Client: How can a nanobody cover a helical surface where greasy side chains lie among charged ones, when burying an unpaired charge is costly? My target is a DUF2384 domain-containing protein from an unclassified Pseudoalteromonas.

The target sequence: MSGIDTSNEIIPFDKKKNIILRTFFNIMDSWYISPTNQVSLLGFECIEDLIELKQPTMTSLTPDTLIRISYILGIYKGLGELFPTREQSDTWIHRPNQAFNGISAIEYMSQGTEVHLQKVREYIDAQKNI

The starting nanobody: EVQLLESGGGLVQPGGSLRLSCAASGRTFHPFFTAWFRQAPGKERELVSEIFADIIIMYADSVKGRFTISRDNSKNTLYLQMNSLKPEDTAVYYCNAEDWYNGRKNDYWGQGTLVTVSS

Modelled complex:
């Protein structure tokens, strides 16, 4: 069999979607992320997409959105493992960091594609392996 | 490339326990979804349990409280501990994972391992 079997996207049942989205937005609240930055983190073009995502009638998530959410959750978990208190882990995301050219991880992730999210996740993972 | 291989299936009496394993081989791989599915004869394949982003664990209602999913990232292995097994748990159990690699989403399935719960 050539290639990778991509035949079945089984994710977007209402319960699964709602748990994933609730967790993501709880993190956005804990990090005090503006709606504008949430749009960028999710790879959306406009605030209307974010509003629609929050509606109880939303029935699916794209693979790109799920990947971005996955990176955010992994970053949140990794920060919780690195720091002894939630206050420390939740404030880190806003502090300027030379690894991101002197801007915060949130600013860095808000500028780009999912690659920026991946790089922050990899940075956090690298800090855990010291 | 990545290959998934299930093990641990077999014949067990009702009320018994089994532990399924799913080992990943090939390149180093960091899935954002890992899951167990099952398919009983004549039925559609159904989700048993999954882990999203190593944090969010979900169970089908029919197995909640009896089955426990876990993952050992150091061994690239996904587990399903199945306790209090019932005849209706008889199925082929499949391991599934999704990752992002080389700029695309990839979806991997194991070959399945048969679990039979019978007197």
């Amino acid at each position: 069999m050539s290639g990778i079997d991509t035949s079945n996207e089984i994710i977007p049942f209402d319960k699964k979607k709602n748990i994933i989205l609730r967790t993501f937005f709880n993190i956005m609240d804990s990090w005090y992320i503006s709606p504008t930055n949430q749009v960028s983190l999710l790879g959306f073009e406009c605030i209307e997409d974010l509003i629609e995502l929050k509606q109880p009638t939303m029935t699916s998530l794209t693979p790109d959105t799920l990947i971005r959410i996955s990176y955010i959750l992994g970053i949140y978990k990794g920060l919780g493992e690195l720091f002894p208190t939630r206050e420390q882990s939740d404030t880190w995301i806003h502090r300027p960091n030379q690894a991101f050219n002197g801007i915060s991880a949130i600013e860095y992730m808000s500028q780009g594609t999912e690659v920026h999210l991946q790089k922050v996740r990899e940075y956090i993972d690298a800090q855990k392996n010291i | 490339e990545v290959q998934l291989l299930e093990s641990g299936g077999g014949l067990v009496q009702p009320g018994g326990s089994l532990r399924l394993s799913c080992a990943a081989s090939g390149r180093t791989f960091h899935p954002f979804f890992t899951a167990w599915f099952r398919q009983a004869p004549g039925k559609e394949r159904e989700l048993v349990s999954e882990i999203f982003a190593d944090i969010i664990i979900m169970y089908a209602d029919s197995v909640k409280g009896r089955f426990t999913i876990s993952r050992d990232n150091s061994k690239n292995t996904l587990y399903l501990q199945m306790n209090s097994l019932k005849p209706e748990d008889t199925a082929v159990y499949y391991c599934n994972a999704e990752d992002w690699y080389n700029g695309r989403k990839n979806d991997y399935w194991g070959q399945g391992t048969l679990v039979t719960v019978s007197s």

Consultant: We can compare mutants with the template, meaning the best design so far. Every structure and binding effect here comes from a model's prediction, with nothing measured. Numbering runs sequentially along each chain, without an antibody scheme.

Client: Take I55D with D107R. In the binder, CDR2's I55 rests on target L73 and K77, while CDR3's D107 grazes target I4 and T6.

Consultant: The mutant ranks worse and has no reliable pose. Aspartate may suit the leucine poorly, though the arginine could also contribute.

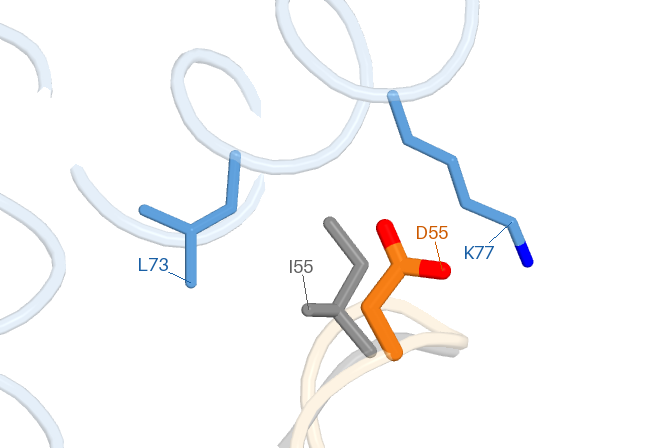
I55D overlaid near L73 and K77, with the old side chain gray, the new one orange and target residues blue. In every panel, a dashed line is a polar contact in that particular model; only those that persist from model to model count as bonds in the text.

Client: What about A53G with I55G? Both original residues touch target L73, with A53 also on S70 and I55 on K77.

Consultant: It scores below the template, its placement uncertain. Losing two side chains probably uncovers L73 and loosens the loop.

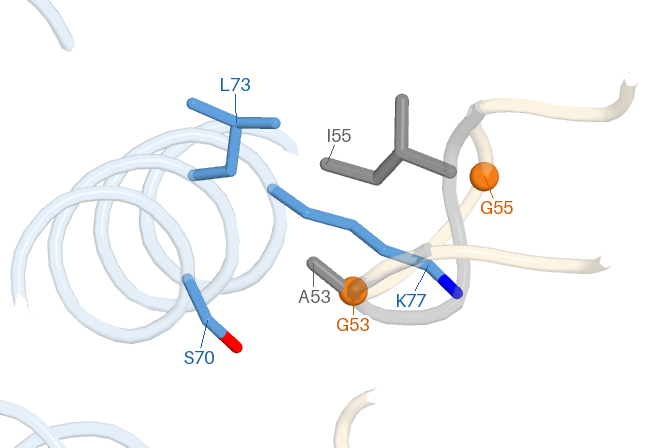
A53G and I55G overlaid near target S70, L73 and K77.

Client: And F52S with D107G? F52 sits among target I20, L66, I69, S70 and L73; D107 hardly makes contact.

Consultant: The pair is predicted to be deleterious, and no dependable pose emerges. I suspect serine leaves the ring's largely hydrophobic seat empty.

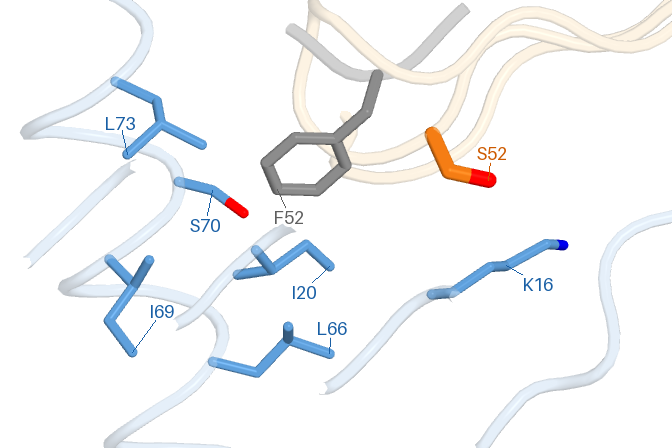
F52S beside target I20, L66, I69, S70 and L73.

Client: Suppose F52L replaces that ring, alongside D54K and Y108F. D54 has a backbone hydrogen bond with target K77; Y108 has no lasting contact.

Consultant: That is inferior by the score, with the pose unresolved. Leucine may fill the seat less well, or lysine may repel target K77.

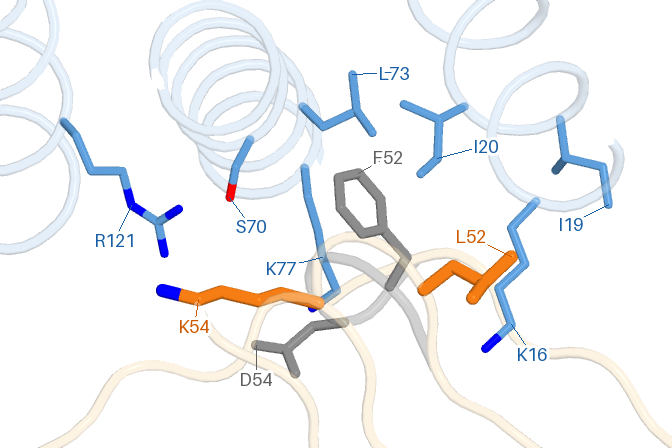
F52L and D54K near target I20, L73, K77 and R121.

Client: How do E50A and I56V fare? E50 forms a salt bridge with target K16, and I56 contacts target I19, I20, T23 and L73.

Consultant: They rank worse, without a trustworthy pose. Alanine cannot pair with K16, a plausible cost, but the changes aren't separated.

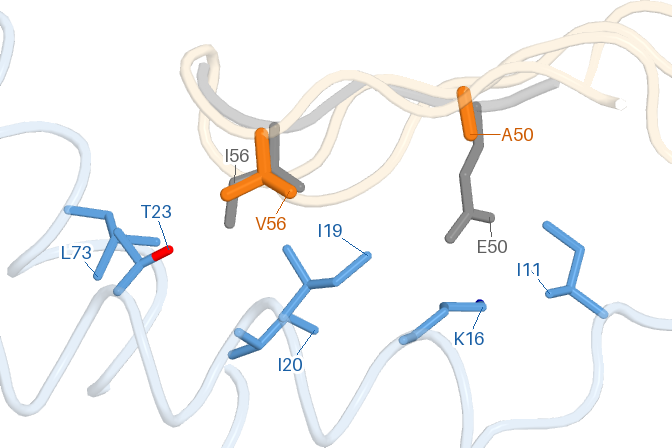
E50A and I56V near target K16, I19, I20 and T23.

Client: What if I56V trims that same contact, while D107N alters the residue skimming target I4 and T6?

Consultant: The mutant scores below the template and cannot be placed reliably. Both changes are modest, and the contacts offer no clear explanation.

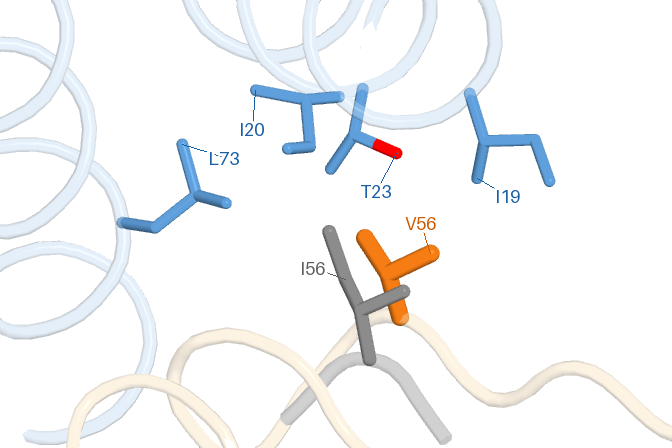
I56V beside target I19, I20, T23 and L73.

Client: Consider F52N with I56Q, where both original residues lie against target I20 and L73.

Consultant: Binding is predicted to weaken, and the pose is uncertain. Polar amides would probably give up water here without finding enough hydrogen-bond partners.

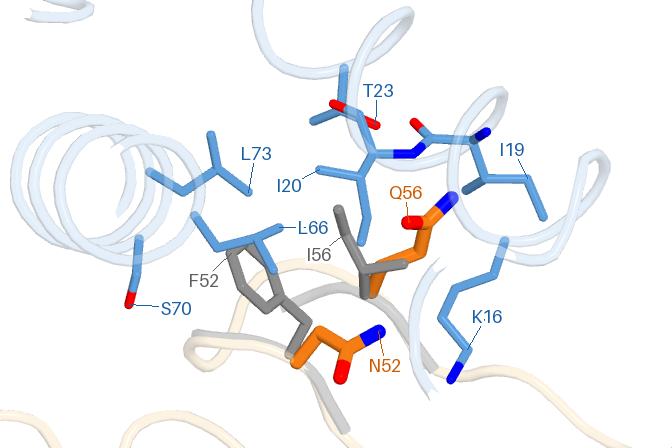
F52N and I56Q overlaid near target I20, T23, L66 and L73.

Client: How about A53G with M58F? A53 touches target S70 and L73, and CDR2's M58 lies on target K16 and I19.

Consultant: This ranks far better and becomes the template. F58 keeps both contacts and adds target I11, while G53 only brushes S70, L73 and G74. The pose shifts, bringing CDR1's H30 against target Y71 and into a hydrogen bond with E122. The ring may cover more hydrophobic surface while glycine makes room, but neither earns the credit alone.

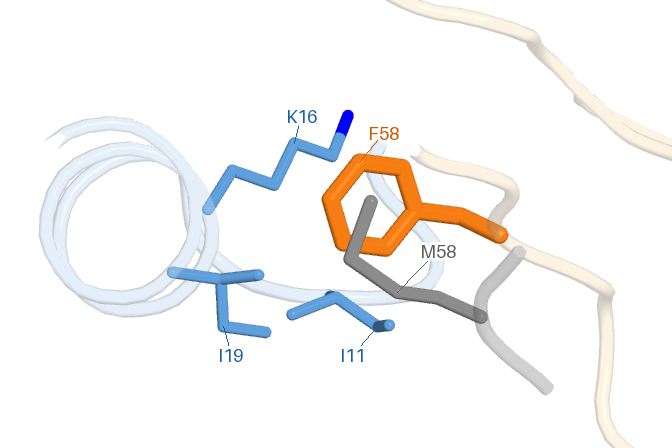
M58F beside target I11, K16 and I19.

Client: Then D54K with I55E? D54 now has a salt bridge to target R121 besides its K77 bond; I55 still contacts L73 and K77.

Consultant: It scores far below the template, lacking a credible pose. Lysine would face positive neighbours, and glutamate would put charge beside leucine, so both are suspect.

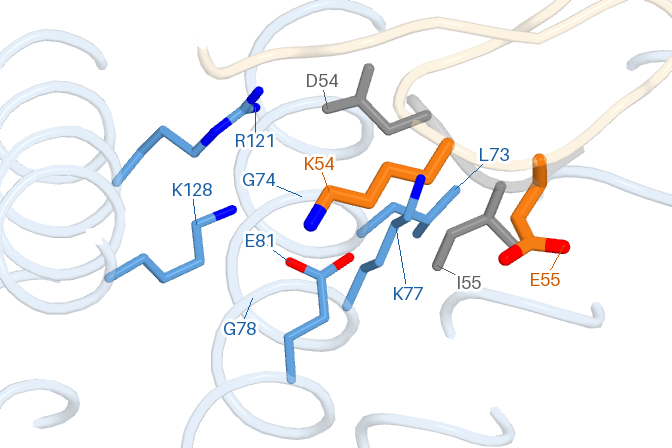
D54K and I55E overlaid near target L73, K77 and R121.

Client: What of F29S, I56V and E98K? CDR1's F29 has no stable contact, I56 covers target I19, I20, T23 and L73, and CDR3's E98 grazes target M1.

Consultant: The trio is superior by the score and is carried forward. S29 makes no lasting contact, V56 retains only T23, and K98 brushes target D5. Binder H30 now leans on target E122, and framework L47 makes a backbone hydrogen bond with target N8; binder E50 loses its packing against K16 but keeps the salt bridge. These contacts don't clearly explain the gain, especially as I56V also appears in two inferior mutants.

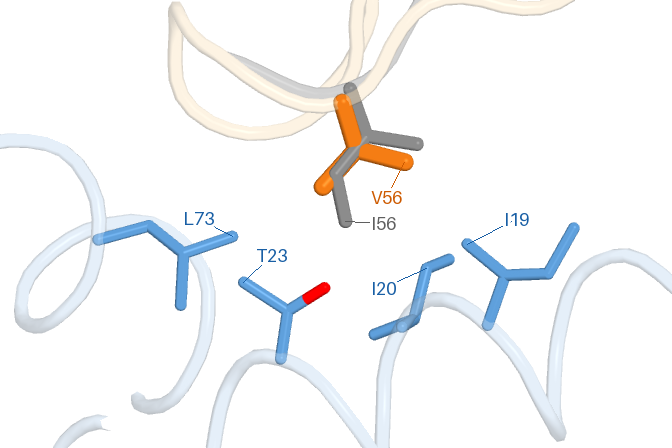
I56V beside target I19, I20, T23 and L73.

Client: And F33W with W100K? CDR1's F33 touches target I4, and CDR3's W100 rests on target P63 and I67.

Consultant: Together they are predicted to strengthen binding, giving a new template. W33 contacts target I20. K100 forms salt bridges with target D64 and E114 while still touching I67. Binder K105 also pairs with D64 and meets P63, and binder L47 trades its N8 bond for packing on target I10. Lysine plausibly suits this spot because its carbon stem covers isoleucine while its tip reaches the acids, though W33 may share the credit.

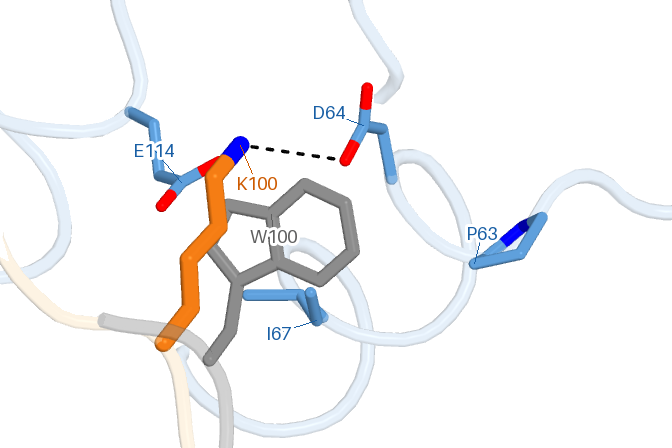
W100K beside target P63, D64, I67 and E114.

Client: What happens with G53L and F58M? G53 skims target S70, L73 and G74, and F58 covers target I11, K16 and I19.

Consultant: The mutant ranks far worse, with no settled pose. Leucine may crowd the helix, and methionine may give up the I11 contact.

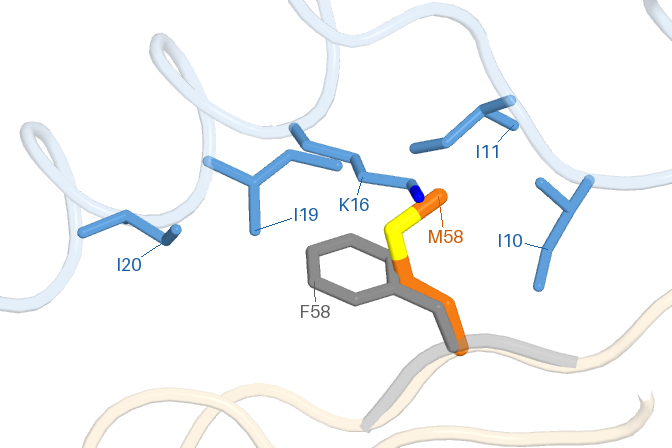
F58M overlaid near target I11, K16 and I19.

Client: Take F32W, E50Y and K100R. CDR1's F32 rests on target I67, E50 pairs with target K16, and K100 with target D64 and E114.

Consultant: They are predicted to be strongly deleterious, leaving the placement unclear. Arginine keeps the charge, so the lost K16 pairing or the bulkier rings seem likelier causes, though none is isolated.

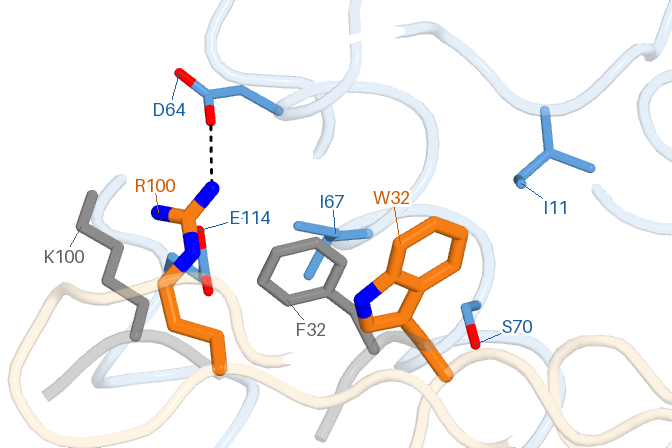
F32W and K100R near target D64, I67 and E114.

Client: And F32L with D54S, where F32 contacts target I67 and D54 holds target K77 and R121?

Consultant: That is far inferior by the score, and the pose is unreliable. Serine cannot form the R121 salt bridge, and leucine may cover I67 less well.

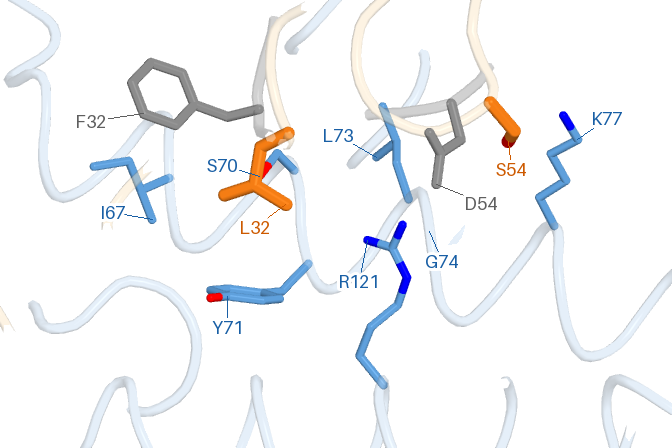
F32L and D54S overlaid near target I67, K77 and R121.

Client: How about H30Y with I55G? H30 lies against target Y71, R121 and E122, and I55 against target L73 and K77.

Consultant: It scores far below the template. The nanobody takes a different pose, where neither new residue keeps a stable contact. Tyrosine may fit histidine's place badly, or glycine may remove needed packing.

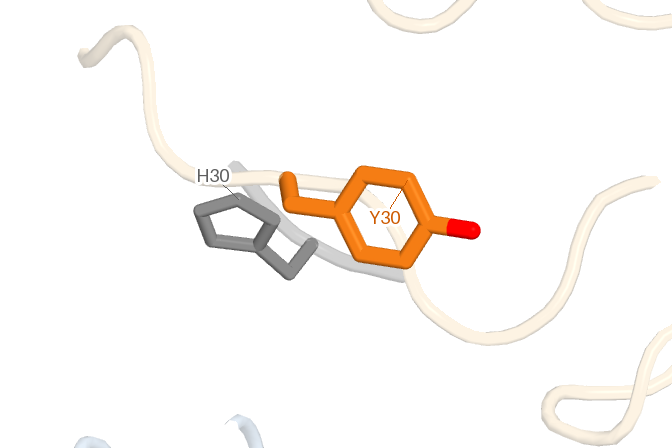
H30Y with the old binder overlaid on the new pose and no target residue close enough to draw.

Client: Suppose we combine F52Y, G53K and F58L. F52 occupies its seat around target L66 and I69, G53 skims the same helix, and F58 covers target I11, K16 and I19.

Consultant: Binding is predicted to weaken sharply, with no convincing pose. A buried hydroxyl, a crowded lysine or the missing ring could each be responsible.

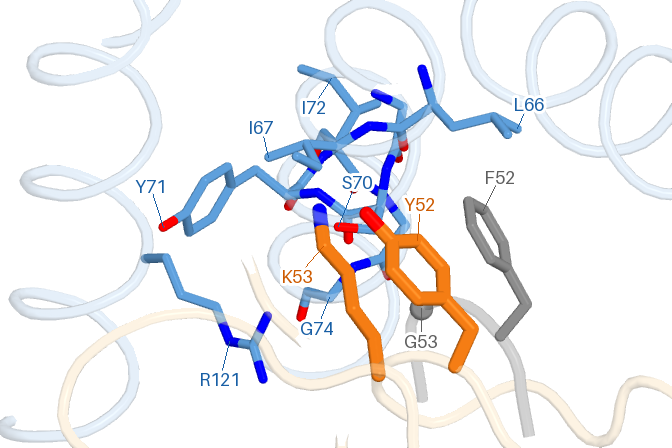
F52Y and G53K overlaid near target L66, I69, S70 and L73.

Client: What about F32Y with F52H? F32 touches target I67, and F52 the target cluster around L66 and I69.

Consultant: This ranks far worse and cannot be positioned with confidence. Both remain aromatic but become more polar, which probably suits these greasy neighbours poorly.

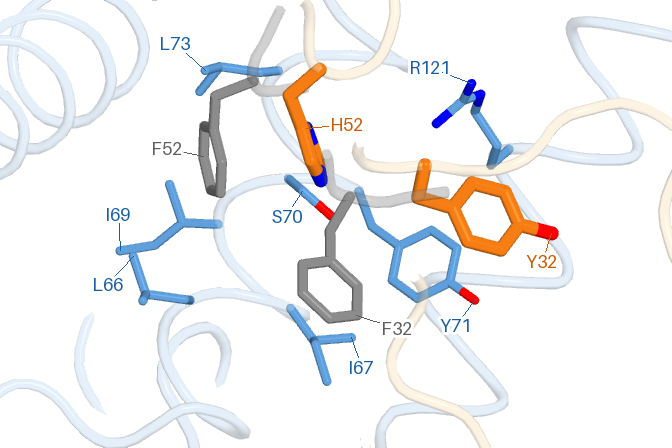
F32Y and F52H overlaid near target L66, I67 and I69.

Client: And E50L with I55F, replacing target K16's salt-bridge partner and the residue on target L73 and K77?

Consultant: The pair is far inferior by the score, its pose undetermined. Leucine cannot balance K16's charge, and phenylalanine may be too bulky for isoleucine's place.

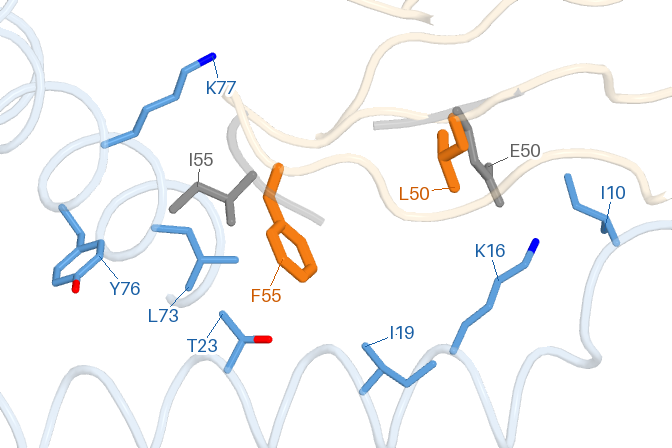
E50L and I55F overlaid near target K16, L73 and K77.

Client: Which design is best overall?

Consultant: The one carrying F29S, F33W, A53G, I56V, M58F, E98K and W100K. It ranks far better than the start, with a confidently predicted interface.

Its sequence: EVQLLESGGGLVQPGGSLRLSCAASGRTSHPFWTAWFRQAPGKERELVSEIFGDIVIFYADSVKGRFTISRDNSKNTLYLQMNSLKPEDTAVYYCNAKDKYNGRKNDYWGQGTLVTVSS

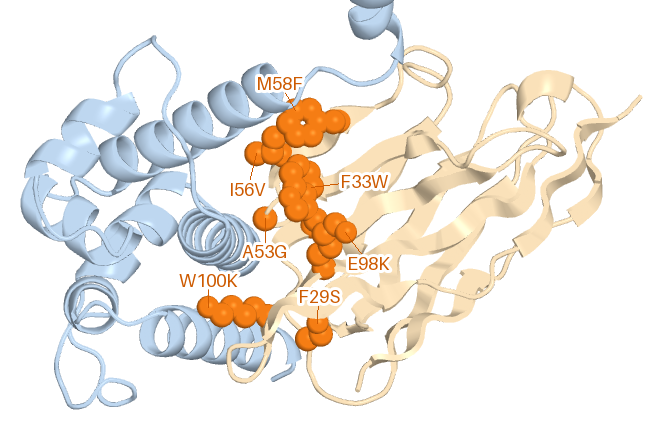
The whole final complex, target pale blue and binder pale orange, with changed side chains as orange spheres.

Client: So what does this target want from a binder?

Consultant: The predictions favor a hydrophobic centre ringed by matched charges. At the centre, binder F52 sits among target I20, L66, I69, S70 and L73, with a tiny residue next door at 53. Around it, binder I55 covers target L73, F32 covers I67, W33 meets I20, and F58 spans I11 to I19. At the rim, the favored design has acids at binder 50 and 54 for target K16 and R121, lysines at 100 and 105 for the acidic patch of D64 and E114, and H30 against target Y71 and E122.

The predictions argue against replacing F52, F32 or I55, adding bulk at 53, or removing the acids at 50 and 54. Every mutant combines changes, however, so each single-position preference remains an inference.